# Side chains at the interface of a minibinder and a BLUF domain

The surface this binder covers, on a BLUF domain-containing protein from Microbacteriaceae, runs from a set of β-strands onto a neighbouring helix. Leucines and a tryptophan make a hydrophobic patch there, with polar and charged side chains around it.

Target sequence: MLSVTYVSSAAETFGDADLAELLRQSRENNARSGLTGMLLFKNGRFMQVLEGEEEDVLERYRVIAADPRHTDVTQLLSESIEGRRFPQWSMGFPTPEDAELRRAPGYDAFFDSPQKRRSSWDEPSRAQLLLDWFRQRA

The minibinder has 70 residues and lays two helices across this surface.

Starting sequence: SVKEVEDLFFSLLDSFLGVQDAMKKVRRIIRESGEYREELEEILRGLERTREALRRAFKKVQEIFKRMQQ

Co-folded model of the target and the binder:
Amino acid sequence: MLSVTYVSSAAETFGDADLAELLRQSRENNARSGLTGMLLFKNGRFMQVLEGEEEDVLERYRVIAADPRHTDVTQLLSESIEGRRFPQWSMGFPTPEDAELRRAPGYDAFFDSPQKRRSSWDEPSRAQLLLDWFRQRA
Amino acid sequence: SVKEVEDLFFSLLDSFLGVQDAMKKVRRIIRESGEYREELEEILRGLERTREALRRAFKKVQEIFKRMQQ
């Protein structure tokens, strides 16, 4: 099973309605392809982890990299994994100041509940360390 | 150690994102003002070279991560 993590910059025209639509489309597409993961949005940047079978992850990543809603897509990790770390598709918001984004469809309180964030595994994966780092970055 | 290589990766990534932020600021100034355009474009070219060097460096760290999984 493959885990891919990337970072990208949201397009300058990307707004709140675009975020809601992105979340809806991502859920549908990931469900069809058997993909799980996590998407963060902070300070005009995305960071995403995709988990699943190698060919499905690579195909989805190729489609995502061509999406005009973001630019500068940069792969950060590509790792073989034995089990999913994010068994449900989810999205987190890294700061309390993003309260309006928390009301968006598809919000997951992963980062608001530290116990829930760590309840399904003993040690954080490298992808989880990246997500936590990105969440805390100024 | 693995932790030291991870710390290096985070440092390189933070620098890469910081250079991107600086490039966005330079581009915004160029769009909003015609003053000092040649100097600002020279700064931007230097930042572009720096960003690509950082990209290469953290890709090398990614290669080290893959070898550590062996």
């Amino acid at each position: 099973m493959l885990s891919v993590t990337y970072v990208s910059s949201a397009a300058e025209t990307f707004g709140d309605a675009d975020l809601a639509e992105l979340l809806r489309q991502s859920r549908e597409n990931n469900a069809r392809s058997g993909l799980t993961g996590m998407l963060l949005f902070k300070n005009g940047r995305f960071m995403q982890v995709l988990e699943g079978e190698e060919e499905d992850v690579l195909e989805r990543y190729r489609v995502i990299a061509a999406d005009p809603r973001h630019t500068d897509v940069t792969q950060l990790l590509s790792e073989s994994i034995e089990g999913r770390r994010f068994p449900q598709w989810s999205m987190g918001f890294p700061t309390p100041e993003d309260a309006e984004l928390r009301r968006a469809p598809g919000y997951d309180a992963f980062f608001d509940s530290p116990q829930k964030r760590r309840s399904s595994w003993d040690e954080p994966s490298r992808a989880q360390l990246l997500l936590d780092w990105f969440r805390q970055r100024a | 150690s693995v932790k030291e290589v991870e710390d290096l990766f985070f440092s390189l990534l933070d620098s890469f994102l910081g250079v991107q932020d600086a490039m966005k600021k330079v581009r915004r100034i160029i769009r909003e003002s015609g003053e000092y355009r040649e100097e600002l474009e020279e700064i931007l070219r230097g930042l572009e070279r720096t960003r690509e060097a950082l990209r290469r460096a953290f890709k090398k760290v990614q290669e080290i991560f893959k070898r550590m999984q062996q």

At the outset, binder helix 1 presents the hydrophobic F9, F10, L13 and L17, while helix 2 contributes F58 and F65. Each candidate is compared with its parent, the best design so far. All structures and outcomes here are computed, so each verdict reflects a predicted interface and no laboratory measurement.

## E6L and L17D

With E6L and L17D, the modelled interface deteriorates sharply. In the parent, binder E6 forms a salt bridge with target R126, and binder L17 nestles among target V7, R45, W133 and R137. The candidate cannot be placed reliably. Burying a carboxylate where leucine sat is probably costly, although removing the glutamate may also contribute.

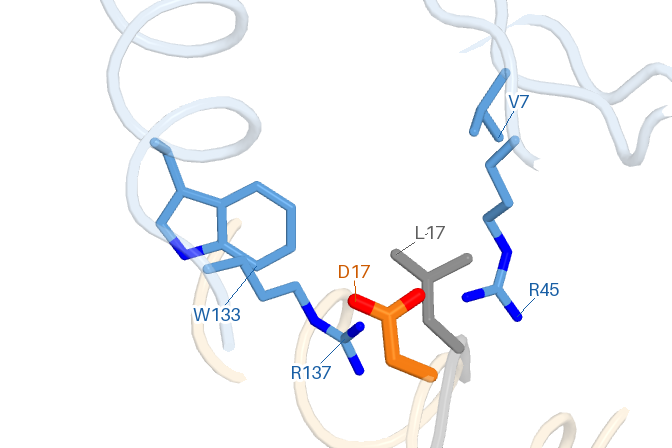
L17D laid onto the parent's pose, with the old side chain gray, the new one orange, and target V7, R45, W133 and R137 blue. Only one of the repeated predictions is pictured each time, with dashes for its possible hydrogen bonds; some don't hold up in repeat predictions, and the text doesn't count them.

## Q62F

Q62F, on helix 2, is predicted to be tolerated. The glutamine hydrogen-bonds to the backbone of target L76, whereas phenylalanine lies against target L77 and R126, and binder Q69 gains a hydrogen bond to that arginine. The exchange appears roughly even, and the parent stays.

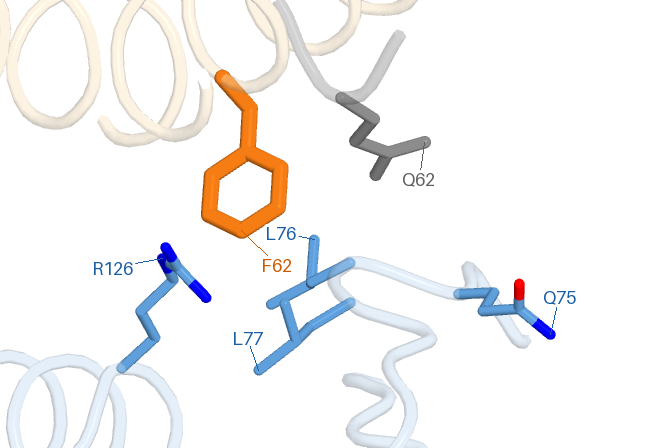
Q62F beside target Q75, L76, L77 and R126.

## Q20D

Q20D leaves the modelled interface about as good as before. On helix 1, a hydrogen bond to target R45 becomes a salt bridge, and the aspartate also bonds to target S9. Its charge sits close to target D72, however, and repulsion may cancel the benefit. The substitution is not kept.

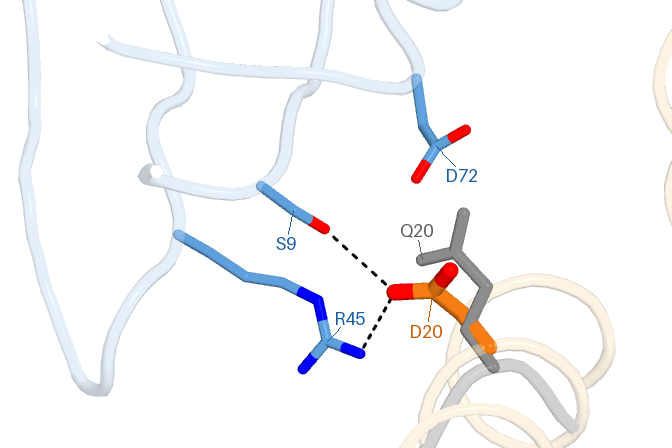
Q20D among target S9, R45 and D72.

## K66T

K66T is predicted to have little effect on binding. Neither lysine nor threonine makes a lasting contact with the target from this spot late in helix 2, which presumably explains the indifference. The parent keeps its lysine.

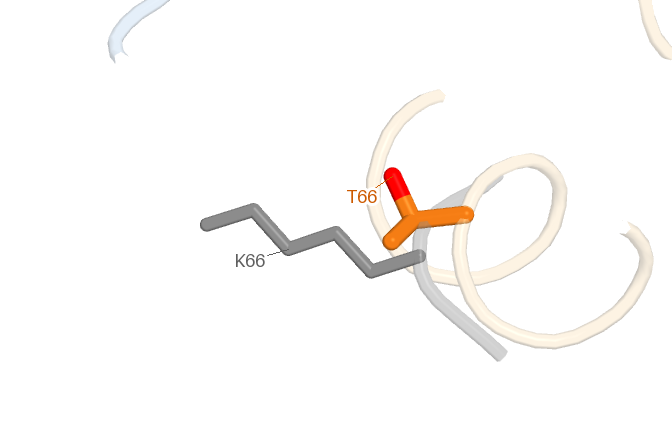
K66T, with the parent laid onto the new pose and no target residue near enough to draw.

## D21Y

D21Y is predicted to weaken binding. The helix 1 aspartate forms a salt bridge with target R45, which tyrosine only grazes. The hydrogen bonds from binder Q20 to target R45 and from binder K24 to target S9 also disappear. This suggests that the aspartate, which is retained, steadies a small polar network.

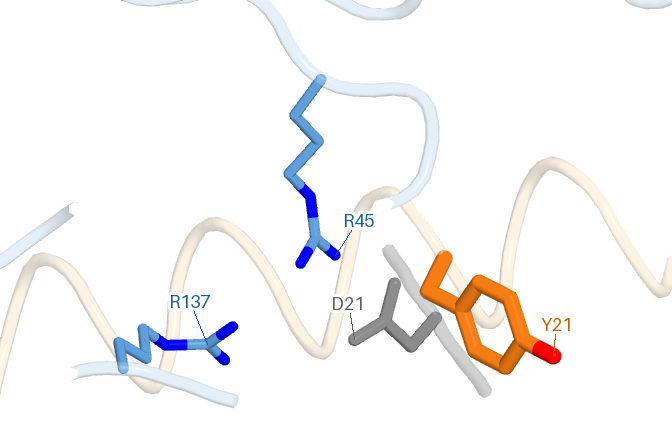
D21Y near target R45 and R137.

## K24R and R31E

Together, K24R and R31E are predicted to be tolerated, without displacing the parent. Arginine at binder position 24 behaves like lysine, hydrogen-bonding to target S9 while sitting near the positive charge of target R45. The charge reversal further along helix 1 removes a salt bridge to target E12, which therefore seems dispensable.

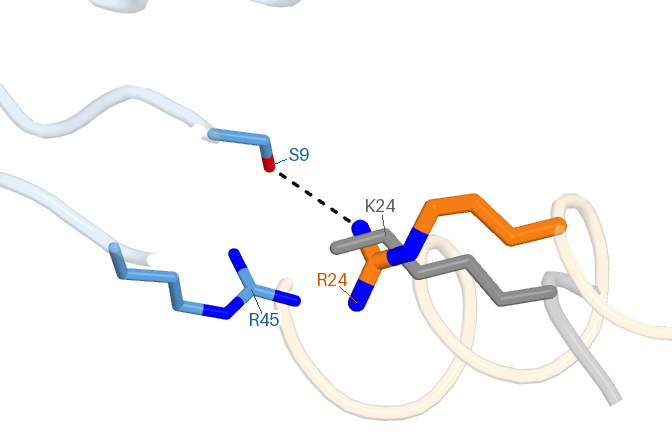
K24R next to target S9 and R45.

## L17G and Q20N

The pairing of L17G and Q20N is predicted to diminish binding and is dropped. Glycine gives up the leucine's contacts with target V7, R45, W133 and R137, and the shorter asparagine no longer hydrogen-bonds to target R45. Binder L13 and F16 find new hydrophobic contacts, apparently too little compensation. Either substitution could be responsible.

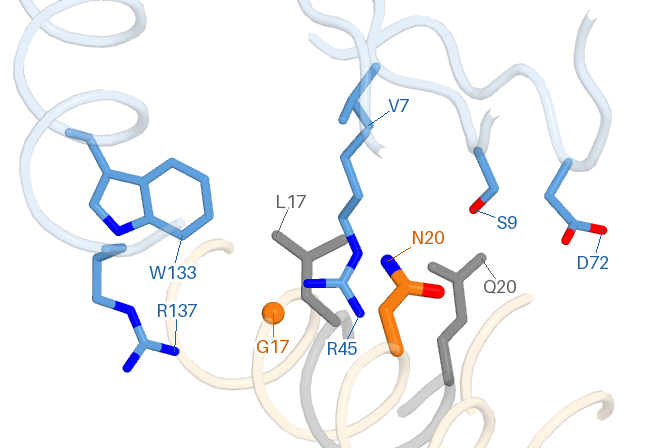
L17G and Q20N with target V7, S9, R45, D72, W133 and R137.

## D14G and F65L

With D14G and F65L, the modelled interface improves, and this candidate becomes the parent. Binder D14 rests against target W133 and pairs with target R137; glycine instead reaches that arginine through a backbone hydrogen bond. On helix 2, leucine maintains the phenylalanine's contact with target R126. Removing a carboxylate from beside the tryptophan may lower the cost of shedding water there, but the two effects cannot be separated.

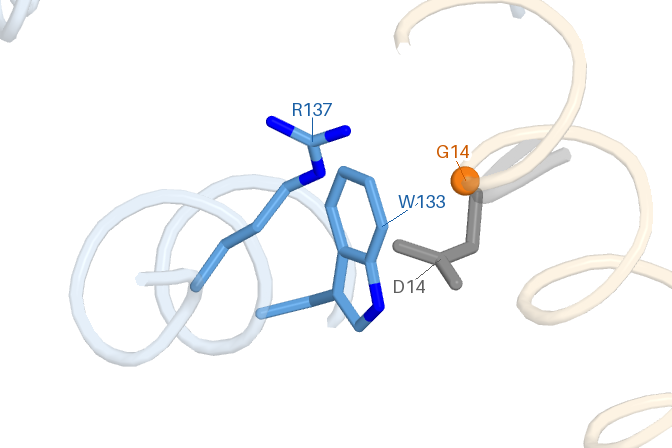
D14G beside target W133 and R137.

## G14I and K24L

G14I combined with K24L is predicted to be severely damaging, and neither is kept. The parent hydrogen-bonds through its G14 backbone to target R137 and through K24 to target S9, but the candidate has no dependable docking arrangement to compare. A branched isoleucine might crowd the target, and a leucine side chain cannot supply the lysine's hydrogen bond.

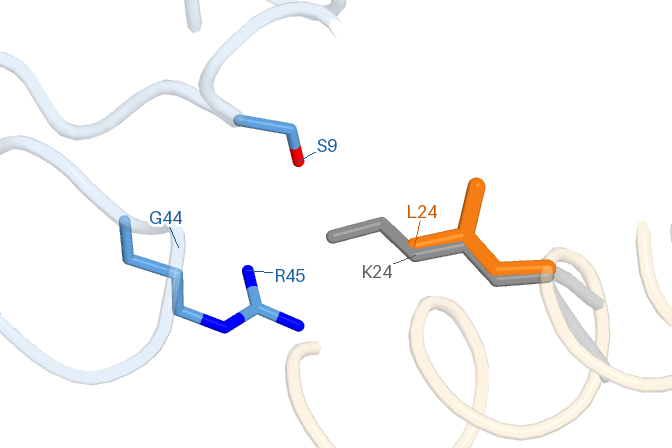
K24L laid onto the parent's pose, near target S9, G44 and R45.

## G18P and K24T

G18P and K24T are predicted to weaken binding greatly, so the parent stands. Binder position 18 only skims the target with either residue, while threonine loses the lysine's hydrogen bond to target S9. Bonds from binder G14 to target R137 and binder Q20 to target R45 also go, despite new polar contacts with target D72 and T74. Proline lacks the amide hydrogen a helix needs and may distort this stretch of helix 1.

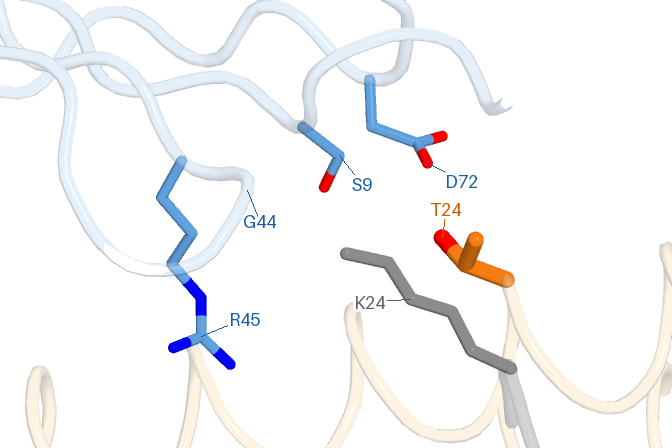
K24T with target S9, G44, R45 and D72.

## R51M and Q69M

The modelled interface deteriorates markedly when helix 2 carries R51M and Q69M, and both are discarded. Binder position 51 loses its salt bridge to target D72, position 69 still just brushes target R126, and binder K59 loses a hydrogen bond to the backbone of target Q75. These changes do not readily explain so large a drop.

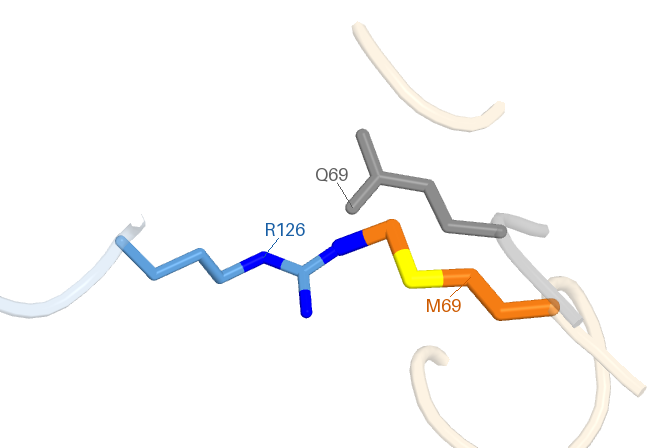
Q69M near target R126.

## R51H

R51H alone is predicted to be tolerated, though it is not adopted. Histidine also gives up the salt bridge to target D72, and the bond from binder G14 to target R137 lapses. Losing that salt bridge is thus unlikely to account by itself for the previous result, which may instead reflect something about either methionine.

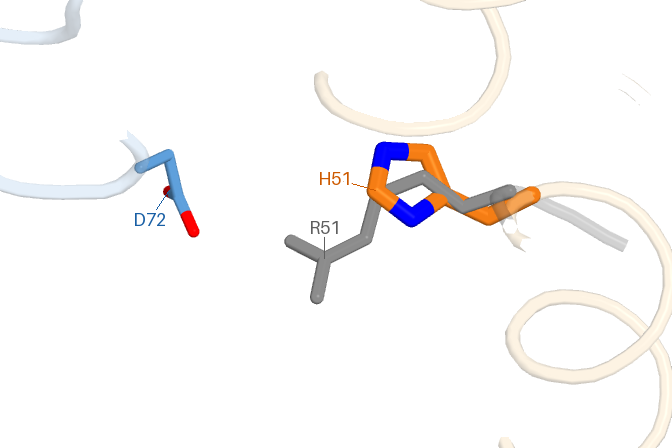
R51H near target D72.

## L65F and Q69D

L65F with Q69D is predicted to boost binding, and both pass into the new parent. The restored phenylalanine touches target L77 as well as R126. Aspartate turns a glancing contact with target R126 into a salt bridge, despite the like charge of target E79 nearby. The end of helix 2 plausibly now suits both the arginine's aliphatic stem and its charged tip, though neither substitution is tested alone.

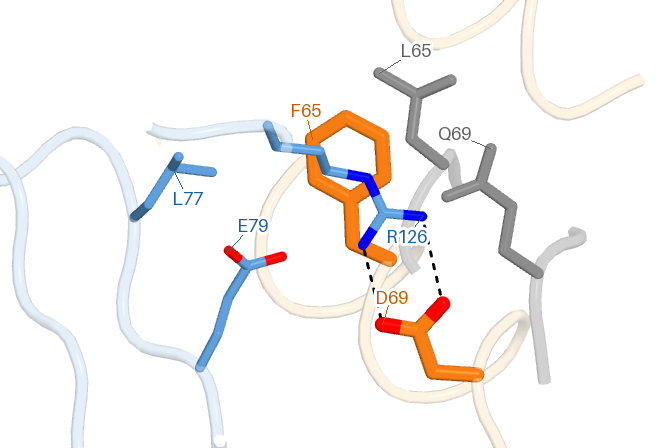
L65F and Q69D against target L77, E79 and R126.

## L13M and R55S

A large loss of binding is predicted for L13M with R55S, leaving the parent in place. Methionine meets target L76 and W133 just as leucine does, but serine fails to keep the arginine's hydrogen bond to target T74. Binder F58 also loses contact with that threonine, and binder Q62 with the backbone of target Q75. Helix 2 may be loosening from the strands, though the more flexible methionine could share the blame.

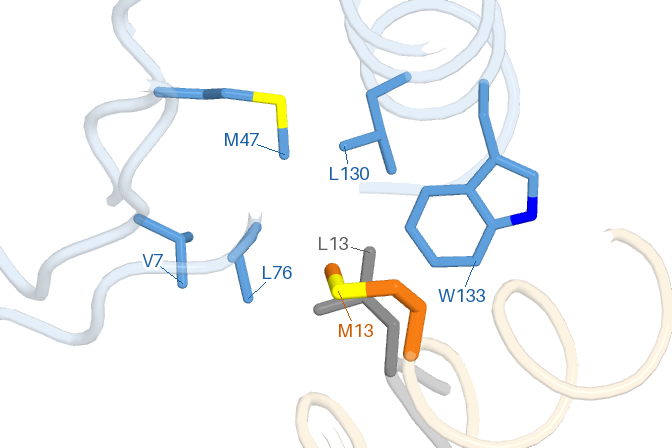
L13M among target V7, M47, L76, L130 and W133.

## F9L

F9L is predicted to be advantageous and is carried forward. On helix 1, phenylalanine contacts target L76, L77 and L130; leucine keeps L77 and L130, and binder E6 now lies against target R126. The smaller side chain may let this end of the helix seat more comfortably. The gain comes despite lost links from binder R31 to target E12 and from binder Q62 to the backbone of target L76.

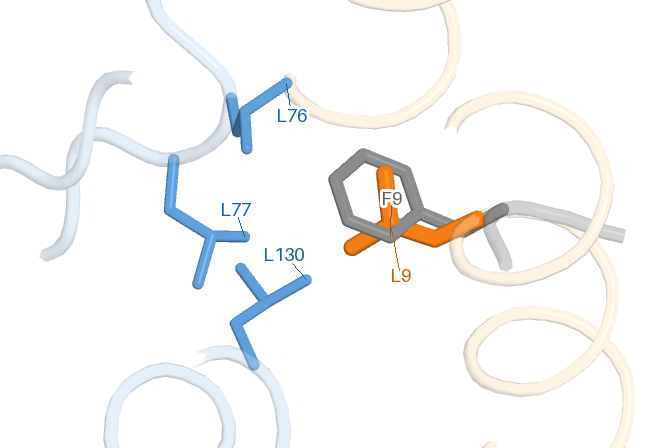
F9L beside target L76, L77 and L130.

## F16M and K66Q

Under F16M and K66Q, the modelled interface deteriorates steeply, and the parent is unchanged. Binder F16 rests on target T74, whereas methionine only grazes target L76. Glutamine at position 66, where lysine hardly meets the target, engages target R126. The binder shifts, separating its E6 from that arginine and its L9 from target L130. The new contacts seem a poor trade, but either substitution could drive the movement.

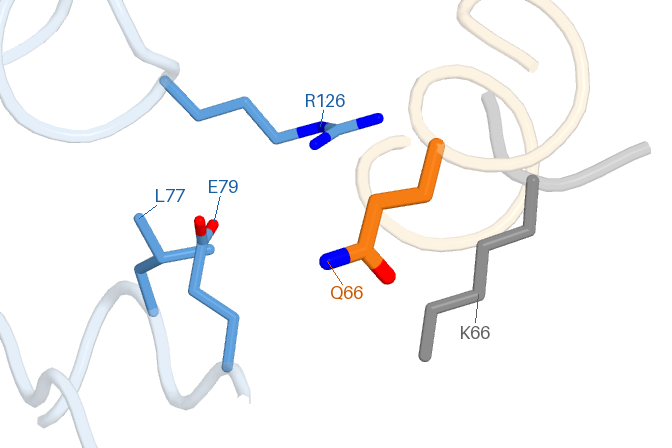
K66Q, with the parent laid onto the new pose, near target L77, E79 and R126.

## L13K and L17E

L13K and L17E are predicted to diminish binding drastically and are rejected. In the parent, L13 sits against target L76 and W133, and L17 against target R45, W133 and A138. No trustworthy pose emerges for the candidate. As with the earlier pair containing L17D, the likely problem is charge forced onto a largely hydrophobic surface.

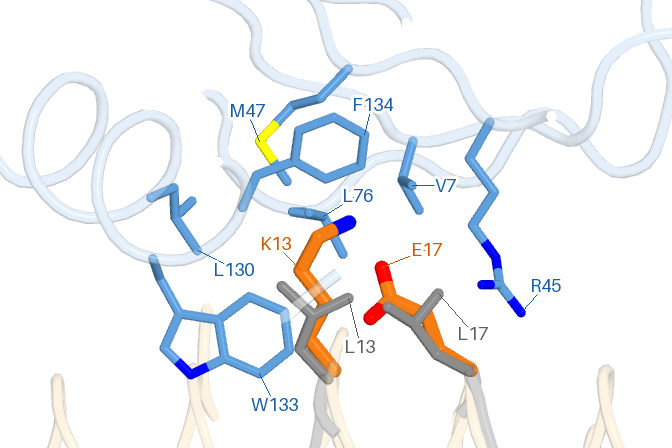
L13K and L17E laid onto the parent's pose, with target V7, R45, M47, L76, L130, W133 and F134.

## F10W and F65L

F10W together with F65L is predicted to weaken binding, so both phenylalanines stay. Tryptophan covers the same target residues as binder F10, namely L129, L130 and W133, while leucine keeps target R126 but loses L77. Since F65L earlier appears in a favorable pair, the bulkier indole is a reasonable suspect, although the leucine may cost more in this parent.

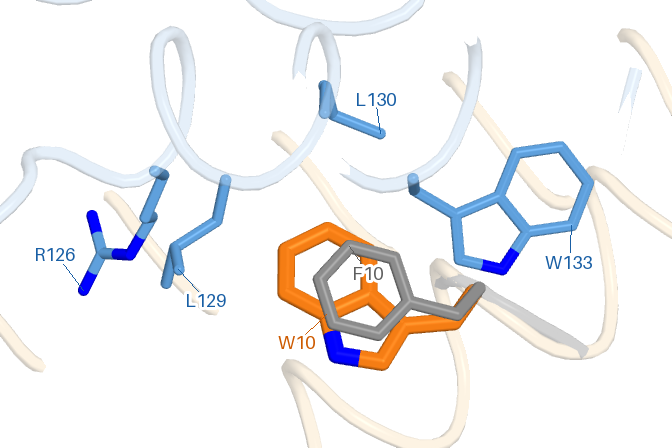
F10W against target R126, L129, L130 and W133.

## Q62W

Q62W is predicted to be highly damaging and is not retained. The glutamine lies along target L76 and L77 and hydrogen-bonds to the backbone of target Q75 and S78. Tryptophan reaches target L77, E79, R126 and L130, but the binder moves, its E6 leaving target R126 and its L9 leaving target L130. Phenylalanine is tolerated here in the starting design, so the trouble may be the larger ring or its changed surroundings.

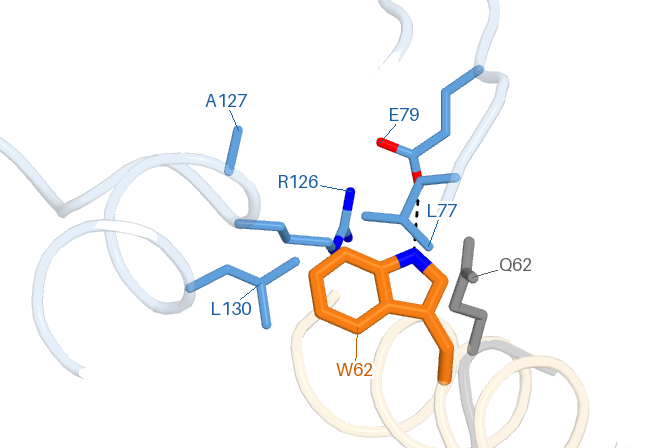
Q62W, with the parent laid onto the new pose, among target L77, E79, R126, A127 and L130.

## The design with F9L, D14G and Q69D

The best design in the series differs from the start by F9L, D14G and Q69D, with position 65 back at phenylalanine. Its interface is modelled with confidence, and it is predicted to bind far better than the starting design.

Final sequence: SVKEVEDLLFSLLGSFLGVQDAMKKVRRIIRESGEYREELEEILRGLERTREALRRAFKKVQEIFKRMDQ

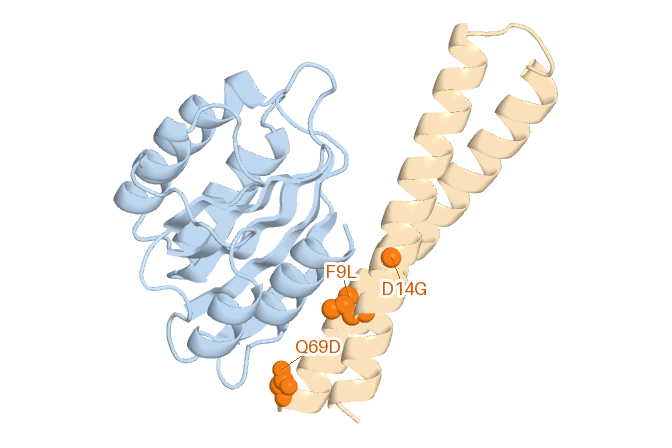
The whole final complex, with the target pale blue, the binder pale orange and side chains that differ from the start as orange spheres.

## What the predictions favor on this surface

The predictions favor a hydrophobic stripe along binder helix 1, where L9, F10, L13 and L17 cover target L76, L77, L129, L130 and W133, with binder F16 alongside on target T74. Fit seems to count for more than bulk, since leucine outperforms phenylalanine at position 9. Glycine is the preferred residue at position 14, though only paired substitutions support this.

On binder helix 2, the favored arrangement has R55, F58 and Q62 following the target strand from T74 to S78, mixing hydrogen bonds with nonpolar contact. Target R45 and R126 both receive acidic partners: binder D21 for the first, supported by glutamine or aspartate at position 20, and binder E6 and D69 for the second, with F65 lying against it. The salt bridges from binder R31 and R51 appear optional.

The clearest things to avoid, from single substitutions, are tyrosine in place of binder D21 and tryptophan at position 62. Paired substitutions also argue against charge at positions 13 and 17, glycine at 17, proline within helix 1, and leucine or threonine in place of the long basic side chain at 24. Finally, the predictions disfavor new contacts that come at the price of pulling binder E6 and L9 away from the target's helix.